# A nanobody against a polymerase nucleotidyl transferase domain-containing protein

A leucine near the start of a helix marked the centre of this site on the target, a polymerase nucleotidyl transferase domain-containing protein. The binder was a nanobody of 124 residues. All structures and effects described here came from computed models of the interface, and none was confirmed by experiment.

Target sequence: MNRENLVRTIKEILQSSGIKKAYLFGSFARNEKKYHDIDIAIKPPKDFSLLDLAHLENVLEDKTNKKIDIGTIDSIHPLVKKYVKKDLIALL

Starting nanobody: QVQLVESGGGLVQTGDSLRLSCAASGRSISDVDMGWFRQAPGKERELVAAITVFFGGAYYADFAKGRFTISRDNAKNMLYLRMSSLKPEDTAVYYCAAEVLLPGGTYRNSIFYWGQGTQVTVSS

The predicted pose of the binder on its target:
Amino acid sequence: MNRENLVRTIKEILQSSGIKKAYLFGSFARNEKKYHDIDIAIKPPKDFSLLDLAHLENVLEDKTNKKIDIGTIDSIHPLVKKYVKKDLIALL
Amino acid sequence: QVQLVESGGGLVQTGDSLRLSCAASGRSISDVDMGWFRQAPGKERELVAAITVFFGGAYYADFAKGRFTISRDNAKNMLYLRMSSLKPEDTAVYYCAAEVLLPGGTYRNSIFYWGQGTQVTVSS
């Protein structure tokens, strides 16, 4: 699956899951030729839990056949947050 | 505070079925995210199945799809895992878990409560 199709699939799943704000970051977001996983940050909706995050991650991995590393925007380490903010690509 | 006690594990043969039960106390599980995890010797604990409030339905790991069913009985404050078509690779300690969100939190800020686990051993 090419990058454009991956991004579209990810956006569709996130939208259908009730996510209203999400971003790509990391090597995939920078369009690097070699990457291990696709890094996604979401703004969690009300009552969204870690079990919900695990479920969403597995749905994304099942549909994309890629390693997905998903987290919440507020959980990004402060020292990394400065650099992640520059590399964020809005998905939603 | 939530206390969780698993039961229903045991020694069974390949192809058998088992139903694991988890008795919860301390609060109602009707608005709590619940799951089953398992840990085989030498492996990390992994999610088997969950029921969450946000998605409103059951979620299963790939190895569990089509063979395992998570359910809950809110009146009895019980969580269940029905396991069918058991295989030797399903041998593990199975844990009941509850995830309770902290007040005002809508992300990773939660507390997990765990049971003591119940052993499932599947022989050939």

Numbering runs sequentially along each chain and follows no antibody scheme. The central leucine, target Leu51, lay against binder Phe37, Thr52 and Phe112. On the target, a loop containing Phe48 and Ser49 led into its helix, which continued through Asp52 and His55. Each step was compared with the working design, the best obtained up to that point.

## 1. Tyr107Leu

Binder Tyr107, in CDR3, rested against target Pro44 and Thr72. Its replacement by leucine was predicted to be neutral and was not kept. Leu107 retained target Thr72 and exchanged Pro44 for Phe48, Ser49 and Leu50, so one set of contacts apparently compensated for the other.

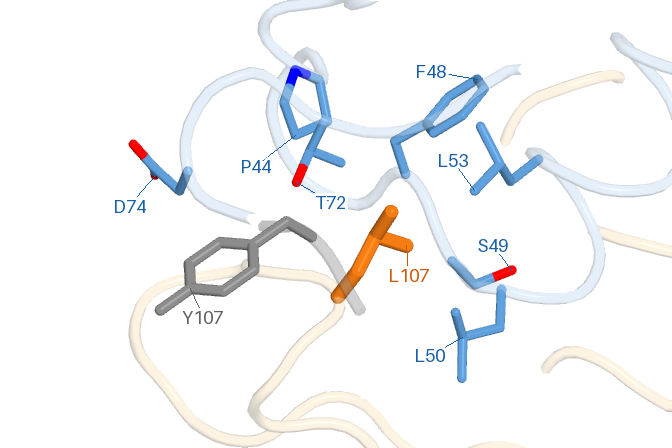
Tyr107Leu, with the old side chain in gray, the new one in orange and target residues, including Pro44, Phe48, Leu50 and Thr72, in blue. Throughout, dashed lines are the polar contacts of just the one model drawn; the discussion ignores those that don't recur across predictions.

## 2. Phe54Lys and Glu99Met

In CDR2, Phe54 touched target Pro45, Phe48 and Asp52. In CDR3, Glu99 hydrogen-bonded to target Ser49 and the backbone of Leu50 and Leu51. The double substitution ranked lower, and the nanobody could not be placed reliably. Loss of aromatic packing, hydrogen bonding or both may have been responsible.

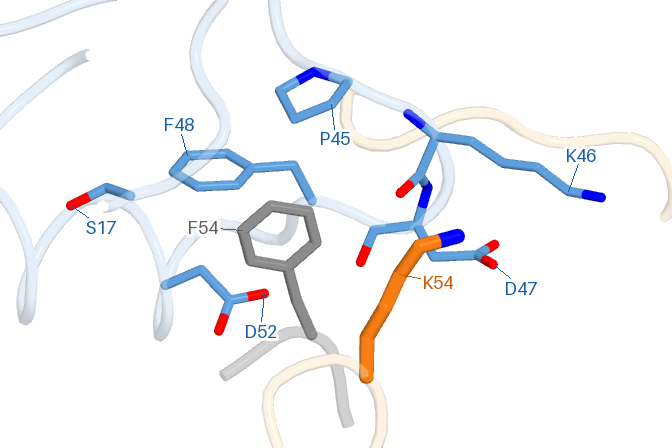
Phe54Lys, overlaid on the earlier pose, near target Pro45, Phe48 and Asp52.

## 3. Tyr59Trp and Glu99Gly

Binder Tyr59, a CDR2 residue lying on target His55, was enlarged, while binder Glu99 lost the side chain that reached target Ser49 to Leu51. The predicted effect was negative, and the binding orientation became uncertain. Glycine cannot replace a carboxylate's hydrogen bonds, although the tryptophan may also have contributed.

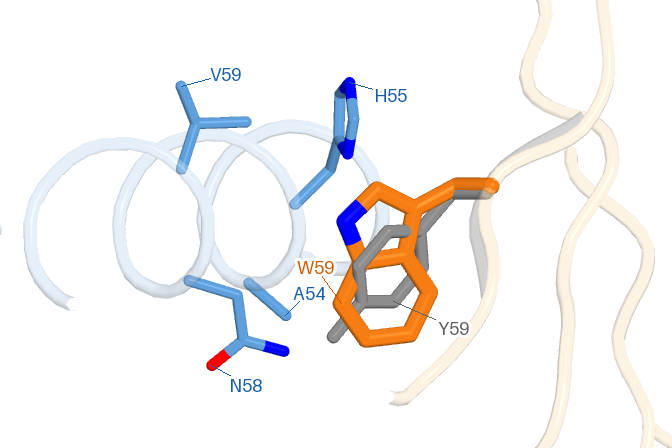
Tyr59Trp, superimposed on the earlier pose, beside target Ala54, His55 and Asn58.

## 4. Tyr59Met

The binder tyrosine on target His55 was next changed alone, to methionine. The modelled interface improved, and this became the working design. Met59 reached target Ala54, His55 and Asn58, suggesting that a flexible chain followed the helix better than a rigid ring. Binder Leu47 also gained contact with target Leu51, and binder Phe55 with target Leu56, although binder Asp62 came near the like-charged target Glu61.

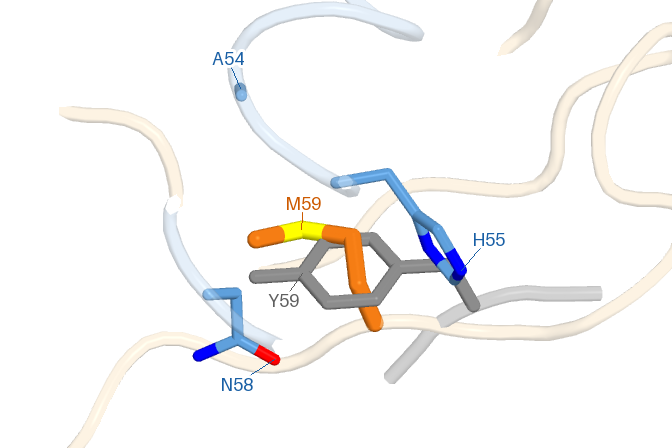
Tyr59Met with target Ala54, His55 and Asn58.

## 5. Phe112Met

Phe112 in CDR3 covered target Leu50 and Leu51. With methionine there, the design ranked far lower and had no dependable pose. The paired leucines probably favored a broad, rigid ring over a narrow chain, even a hydrophobic one.

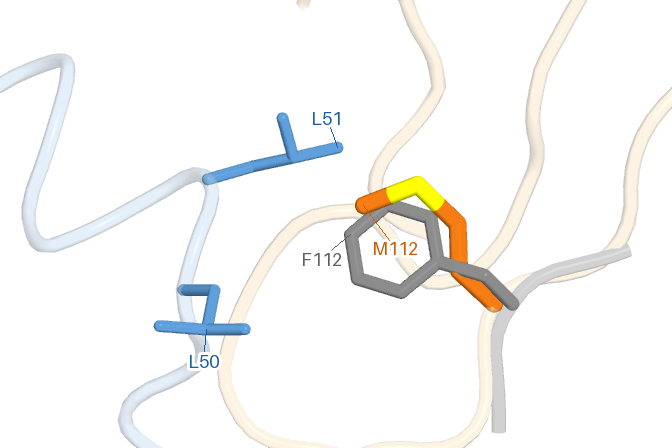
Phe112Met, placed on the earlier pose, with target Leu50 and Leu51.

## 6. Glu99Phe

Binder Glu99 both packed against and hydrogen-bonded to target Ser49, Leu50 and Leu51. Phenylalanine was predicted to be strongly deleterious, and its contacts could not be assigned. The first turn of a helix exposes backbone NH groups, which a carboxylate can cap and a phenyl ring cannot. Losing that cap was the likely cost.

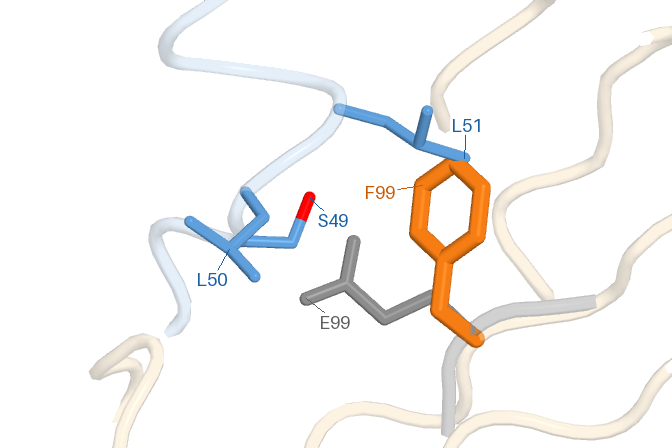
Glu99Phe, overlaid on the earlier pose, at target Ser49, Leu50 and Leu51.

## 7. Thr52Asn and Glu99Phe

Thr52 in CDR2 touched target Leu51 and hydrogen-bonded to target Asp52. It became asparagine, while phenylalanine again replaced the binder's capping glutamate. The modelled interface deteriorated sharply, leaving no trustworthy arrangement. Glu99Phe had done much the same alone, so little could be learned about the asparagine.

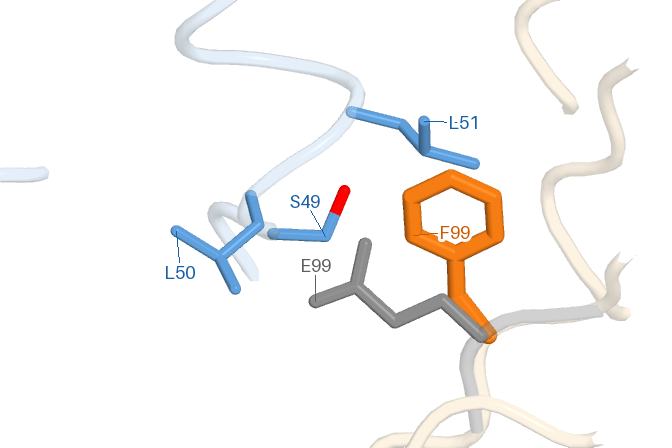
Glu99Phe from this pair, set on the earlier pose, with target Ser49, Leu50 and Leu51.

## 8. Gly57Asn and Met59Tyr

Gly57 in CDR2 only grazed target His55, while binder Met59 lay along target Ala54, His55 and Asn58. Introducing asparagine and restoring tyrosine had a negative predicted effect, and the new contacts were uncertain. Reversal of step 4 plausibly contributed, but the asparagine's share remained unknown.

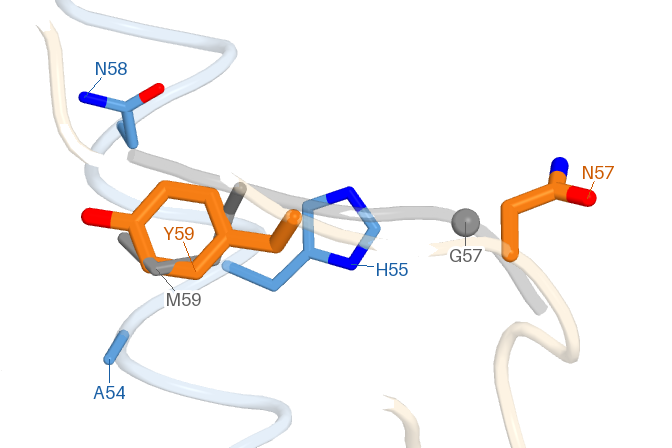
Gly57Asn and Met59Tyr near target Ala54, His55 and Asn58.

## 9. Arg108Ala

Arg108 in CDR3 made marginal contact with target Asp74 and Ser75. Truncation to alanine left the ranking about level, and the working design kept its arginine. Ala108 had no persistent partner on the target, and the long, charged side chain had apparently added little.

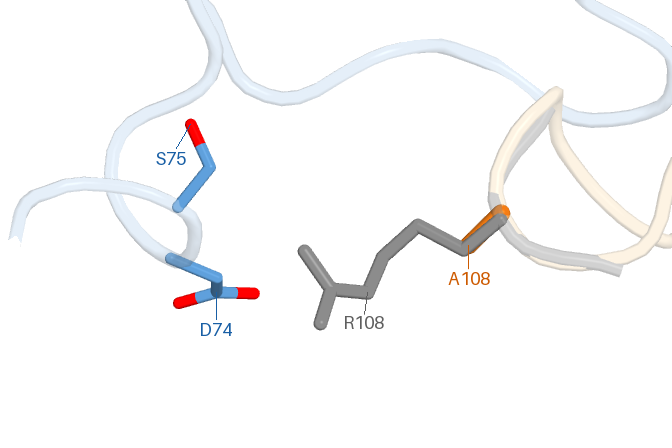
Arg108Ala beside target Asp74 and Ser75.

## 10. Thr52Ser

This substitution removed a methyl group from binder Thr52, which sat against target Leu51 and Asp52. The variant ranked lower. Serine preserved the hydrogen bond to Asp52 but lost the packing on both residues, suggesting that the methyl filled useful space. A new backbone hydrogen bond between binder Gly105 and target Asp47 evidently did not compensate.

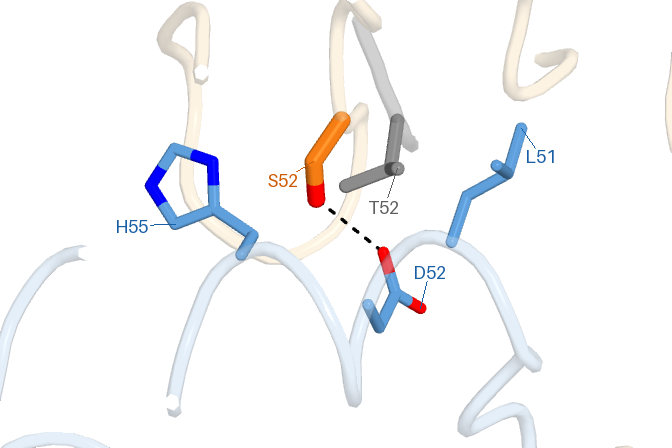
Thr52Ser with target Leu51, Asp52 and His55.

## 11. Met59Tyr and Arg108Ala

Binder Met59, on the target helix around His55, reverted to tyrosine, and binder Arg108, at the fringe of target Asp74 and Ser75, became alanine. The pair was predicted to be deleterious and gave no well-defined complex. Since the alanine alone had been neutral, the loss of methionine was the likelier cause.

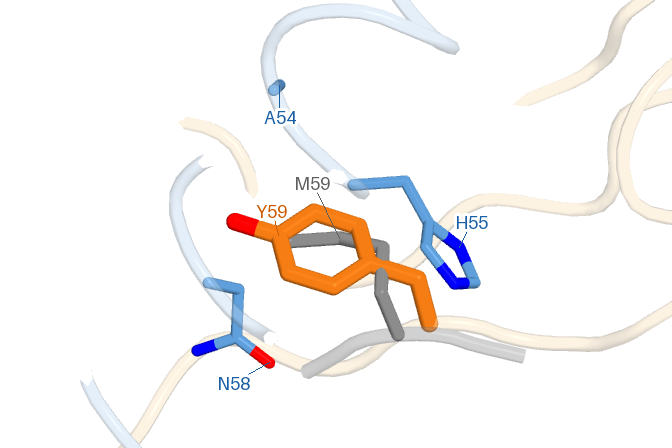
Met59Tyr alongside target Ala54, His55 and Asn58.

## 12. Asp33Tyr and Phe112Met

Asp33 in CDR1 hydrogen-bonded to target Ser49 and touched Leu51, while lying close to the target's like-charged Asp52. It was replaced together with binder Phe112, the ring over target Leu50 and Leu51. The predicted effect was strongly negative, with no reliable placement. Phe112Met alone could have accounted for this, leaving the tyrosine's role unresolved.

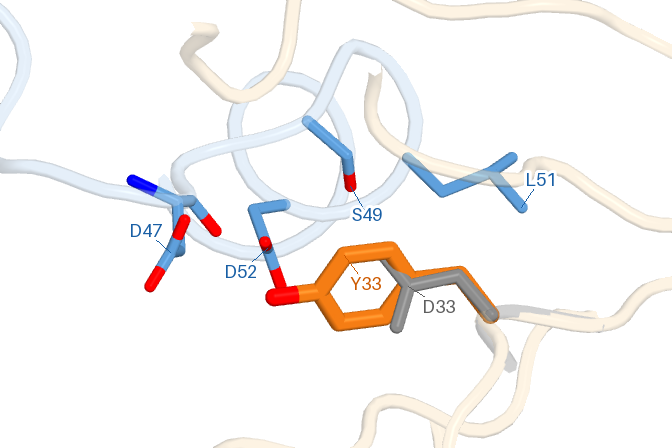
Asp33Tyr, superimposed on the earlier pose, near target Ser49, Leu51 and Asp52.

## 13. Asp33Phe and Phe55Gly

Binder Asp33, a partner of target Ser49, was changed along with Phe55 in CDR2, which contacted target Ser17, Phe48, Asp52, His55 and Leu56. The design ranked far lower, and its pose was unresolved. Any relief of charge repulsion was presumably outweighed by the missing ring, the lost hydrogen bond or crowding at binder position 33.

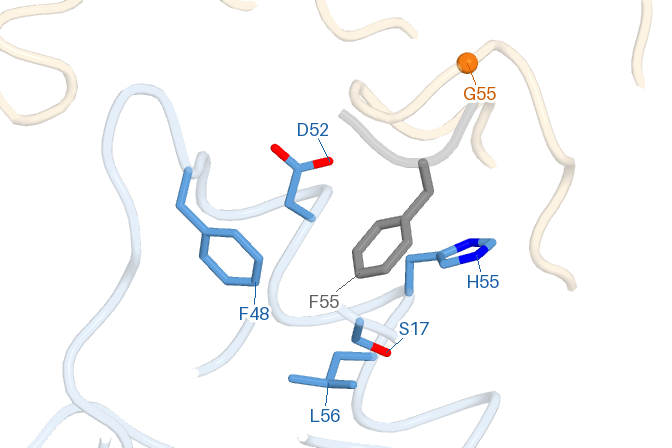
Phe55Gly, placed on the earlier pose, among target Ser17, Phe48, Asp52, His55 and Leu56.

## 14. Phe54Tyr and Arg108Leu

Binder Phe54, against target Pro45, Phe48 and Asp52, acquired a hydroxyl, and binder Arg108, loosely associated with target Asp74 and Ser75, became leucine. The modelled interface improved greatly, and both substitutions entered the working design.

Tyr54 kept the ring's contacts and added packing on target Ser17 and a hydrogen bond to its backbone. Leu108 settled against target Phe48, Ser49, Leu50 and Thr72 and formed a backbone-to-backbone hydrogen bond with Phe48. That bond and the Ser49 and Leu50 contacts had belonged to binder Tyr107 in the preceding working design. Binder Thr52 also gained packing and a hydrogen bond with target His55. Both the added polar anchor and the reseated CDR3 plausibly helped, but their contributions could not be separated.

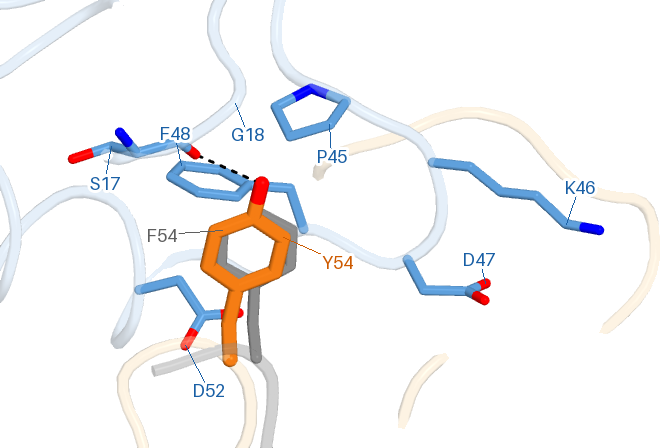
Phe54Tyr with target Ser17, Pro45, Phe48 and Asp52.

## 15. Thr52Val and Leu108Phe

Binder Thr52 now hydrogen-bonded to target Asp52 and His55, and binder Leu108 occupied the patch formed by target Phe48 to Leu50 and Thr72. Replacing both was predicted to be strongly deleterious. Val52 kept the packing but lost both hydrogen bonds. Phe108 kept the leucine's contacts and added target Leu53, while binder Glu99 ceased to pack against target Leu51. The missing hydroxyl was a plausible cause, though strain from the larger ring could not be excluded.

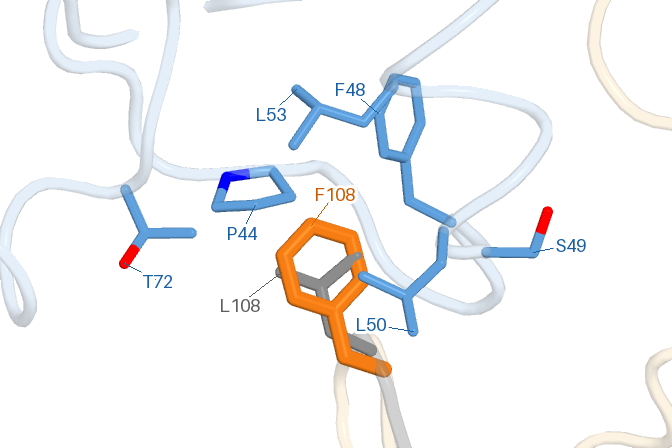
Leu108Phe among target Phe48, Ser49, Leu50, Leu53 and Thr72.

## 16. Tyr54Asn

Binder Tyr54 linked the backbone of target Ser17 with the surface of Pro45, Phe48 and Asp52. With asparagine, the modelled interface deteriorated. Asn54 hydrogen-bonded to target Asp52 and the backbone of Asp47 but packed only against Asp52. These polar contacts apparently could not replace the ring's coverage and reach.

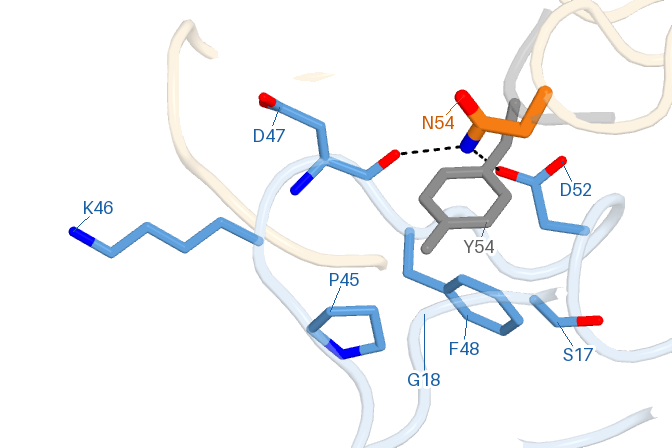
Tyr54Asn near target Ser17, Pro45, Asp47, Phe48 and Asp52.

## 17. Met34Tyr

Met34 in CDR1 scarcely reached target Leu51. Tyrosine was predicted to be neutral and was not adopted. It remained just as peripheral, which probably explained the indifference. Binder Thr52 lost its contacts with target His55, and binder Tyr107 its hydrogen bond to target Asp74, without evident net cost.

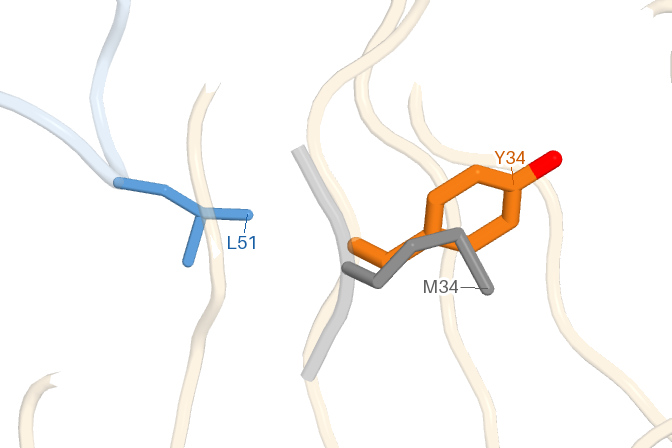
Met34Tyr and target Leu51.

## 18. Gly57Glu

Binder Gly57, at the edge of target His55, was given an acidic side chain. The predicted effect was positive, and the substitution was carried forward. Glu57 still only brushed His55, and binder Thr52 lost its contacts with that histidine, so the contacts did not explain the gain.

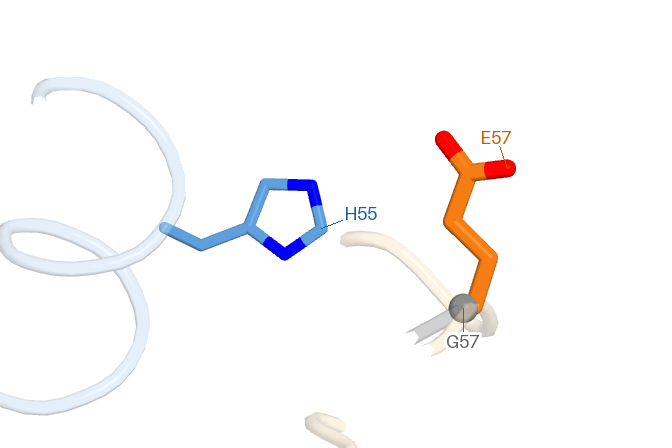
Gly57Glu beside target His55.

## The resulting design

The best design combined Phe54Tyr, Gly57Glu, Tyr59Met and Arg108Leu. It ranked far higher than the starting nanobody, and its interface was predicted with confidence. In its framework, the backbone of Tyr60 hydrogen-bonded to target Asn58, and Lys65 formed a salt bridge with target Asp62.

Final sequence: QVQLVESGGGLVQTGDSLRLSCAASGRSISDVDMGWFRQAPGKERELVAAITVYFGEAMYADFAKGRFTISRDNAKNMLYLRMSSLKPEDTAVYYCAAEVLLPGGTYLNSIFYWGQGTQVTVSS

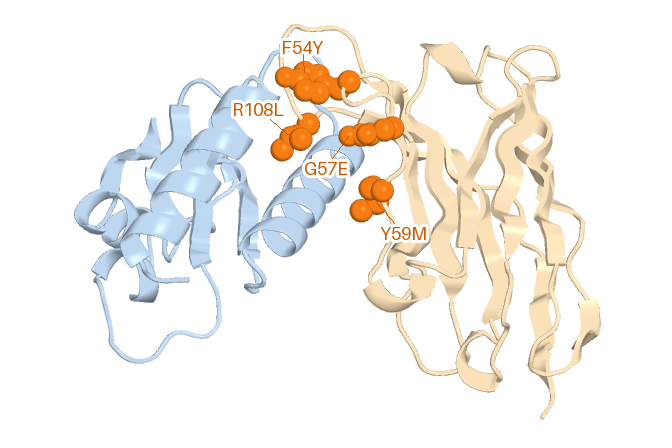
The whole final complex, with the target in pale blue, the binder in pale orange and side chains that differ from the start as orange spheres.

## What the target asked of a binder

At the start of the target helix, the predictions favored a polar cap within hydrophobic surroundings. Binder Glu99 supplied a carboxylate for the exposed backbone, while binder Phe112 laid a ring over target Leu50 and Leu51. Threonine was preferred at binder position 52, probably because it combined packing on target Leu51 with a hydroxyl for target Asp52.

Around this core, the models favored an aromatic residue at binder position 54, facing target Pro45 and Phe48. Tyrosine there, together with leucine at binder position 108, gave the largest predicted gain. Along the helix, methionine was preferred to tyrosine at binder position 59, and glutamate to glycine at 57, the latter for unclear reasons. Binder Asp33 and Phe55 appeared worth retaining, although neither was changed alone.

The predictions most clearly disfavored a hydrophobic ring in place of the binder's capping glutamate and a flexible chain in place of Phe112. To a lesser degree, they also disfavored trimming binder Thr52 or Tyr54 to smaller polar residues, which offered hydrogen bonds but gave up packing.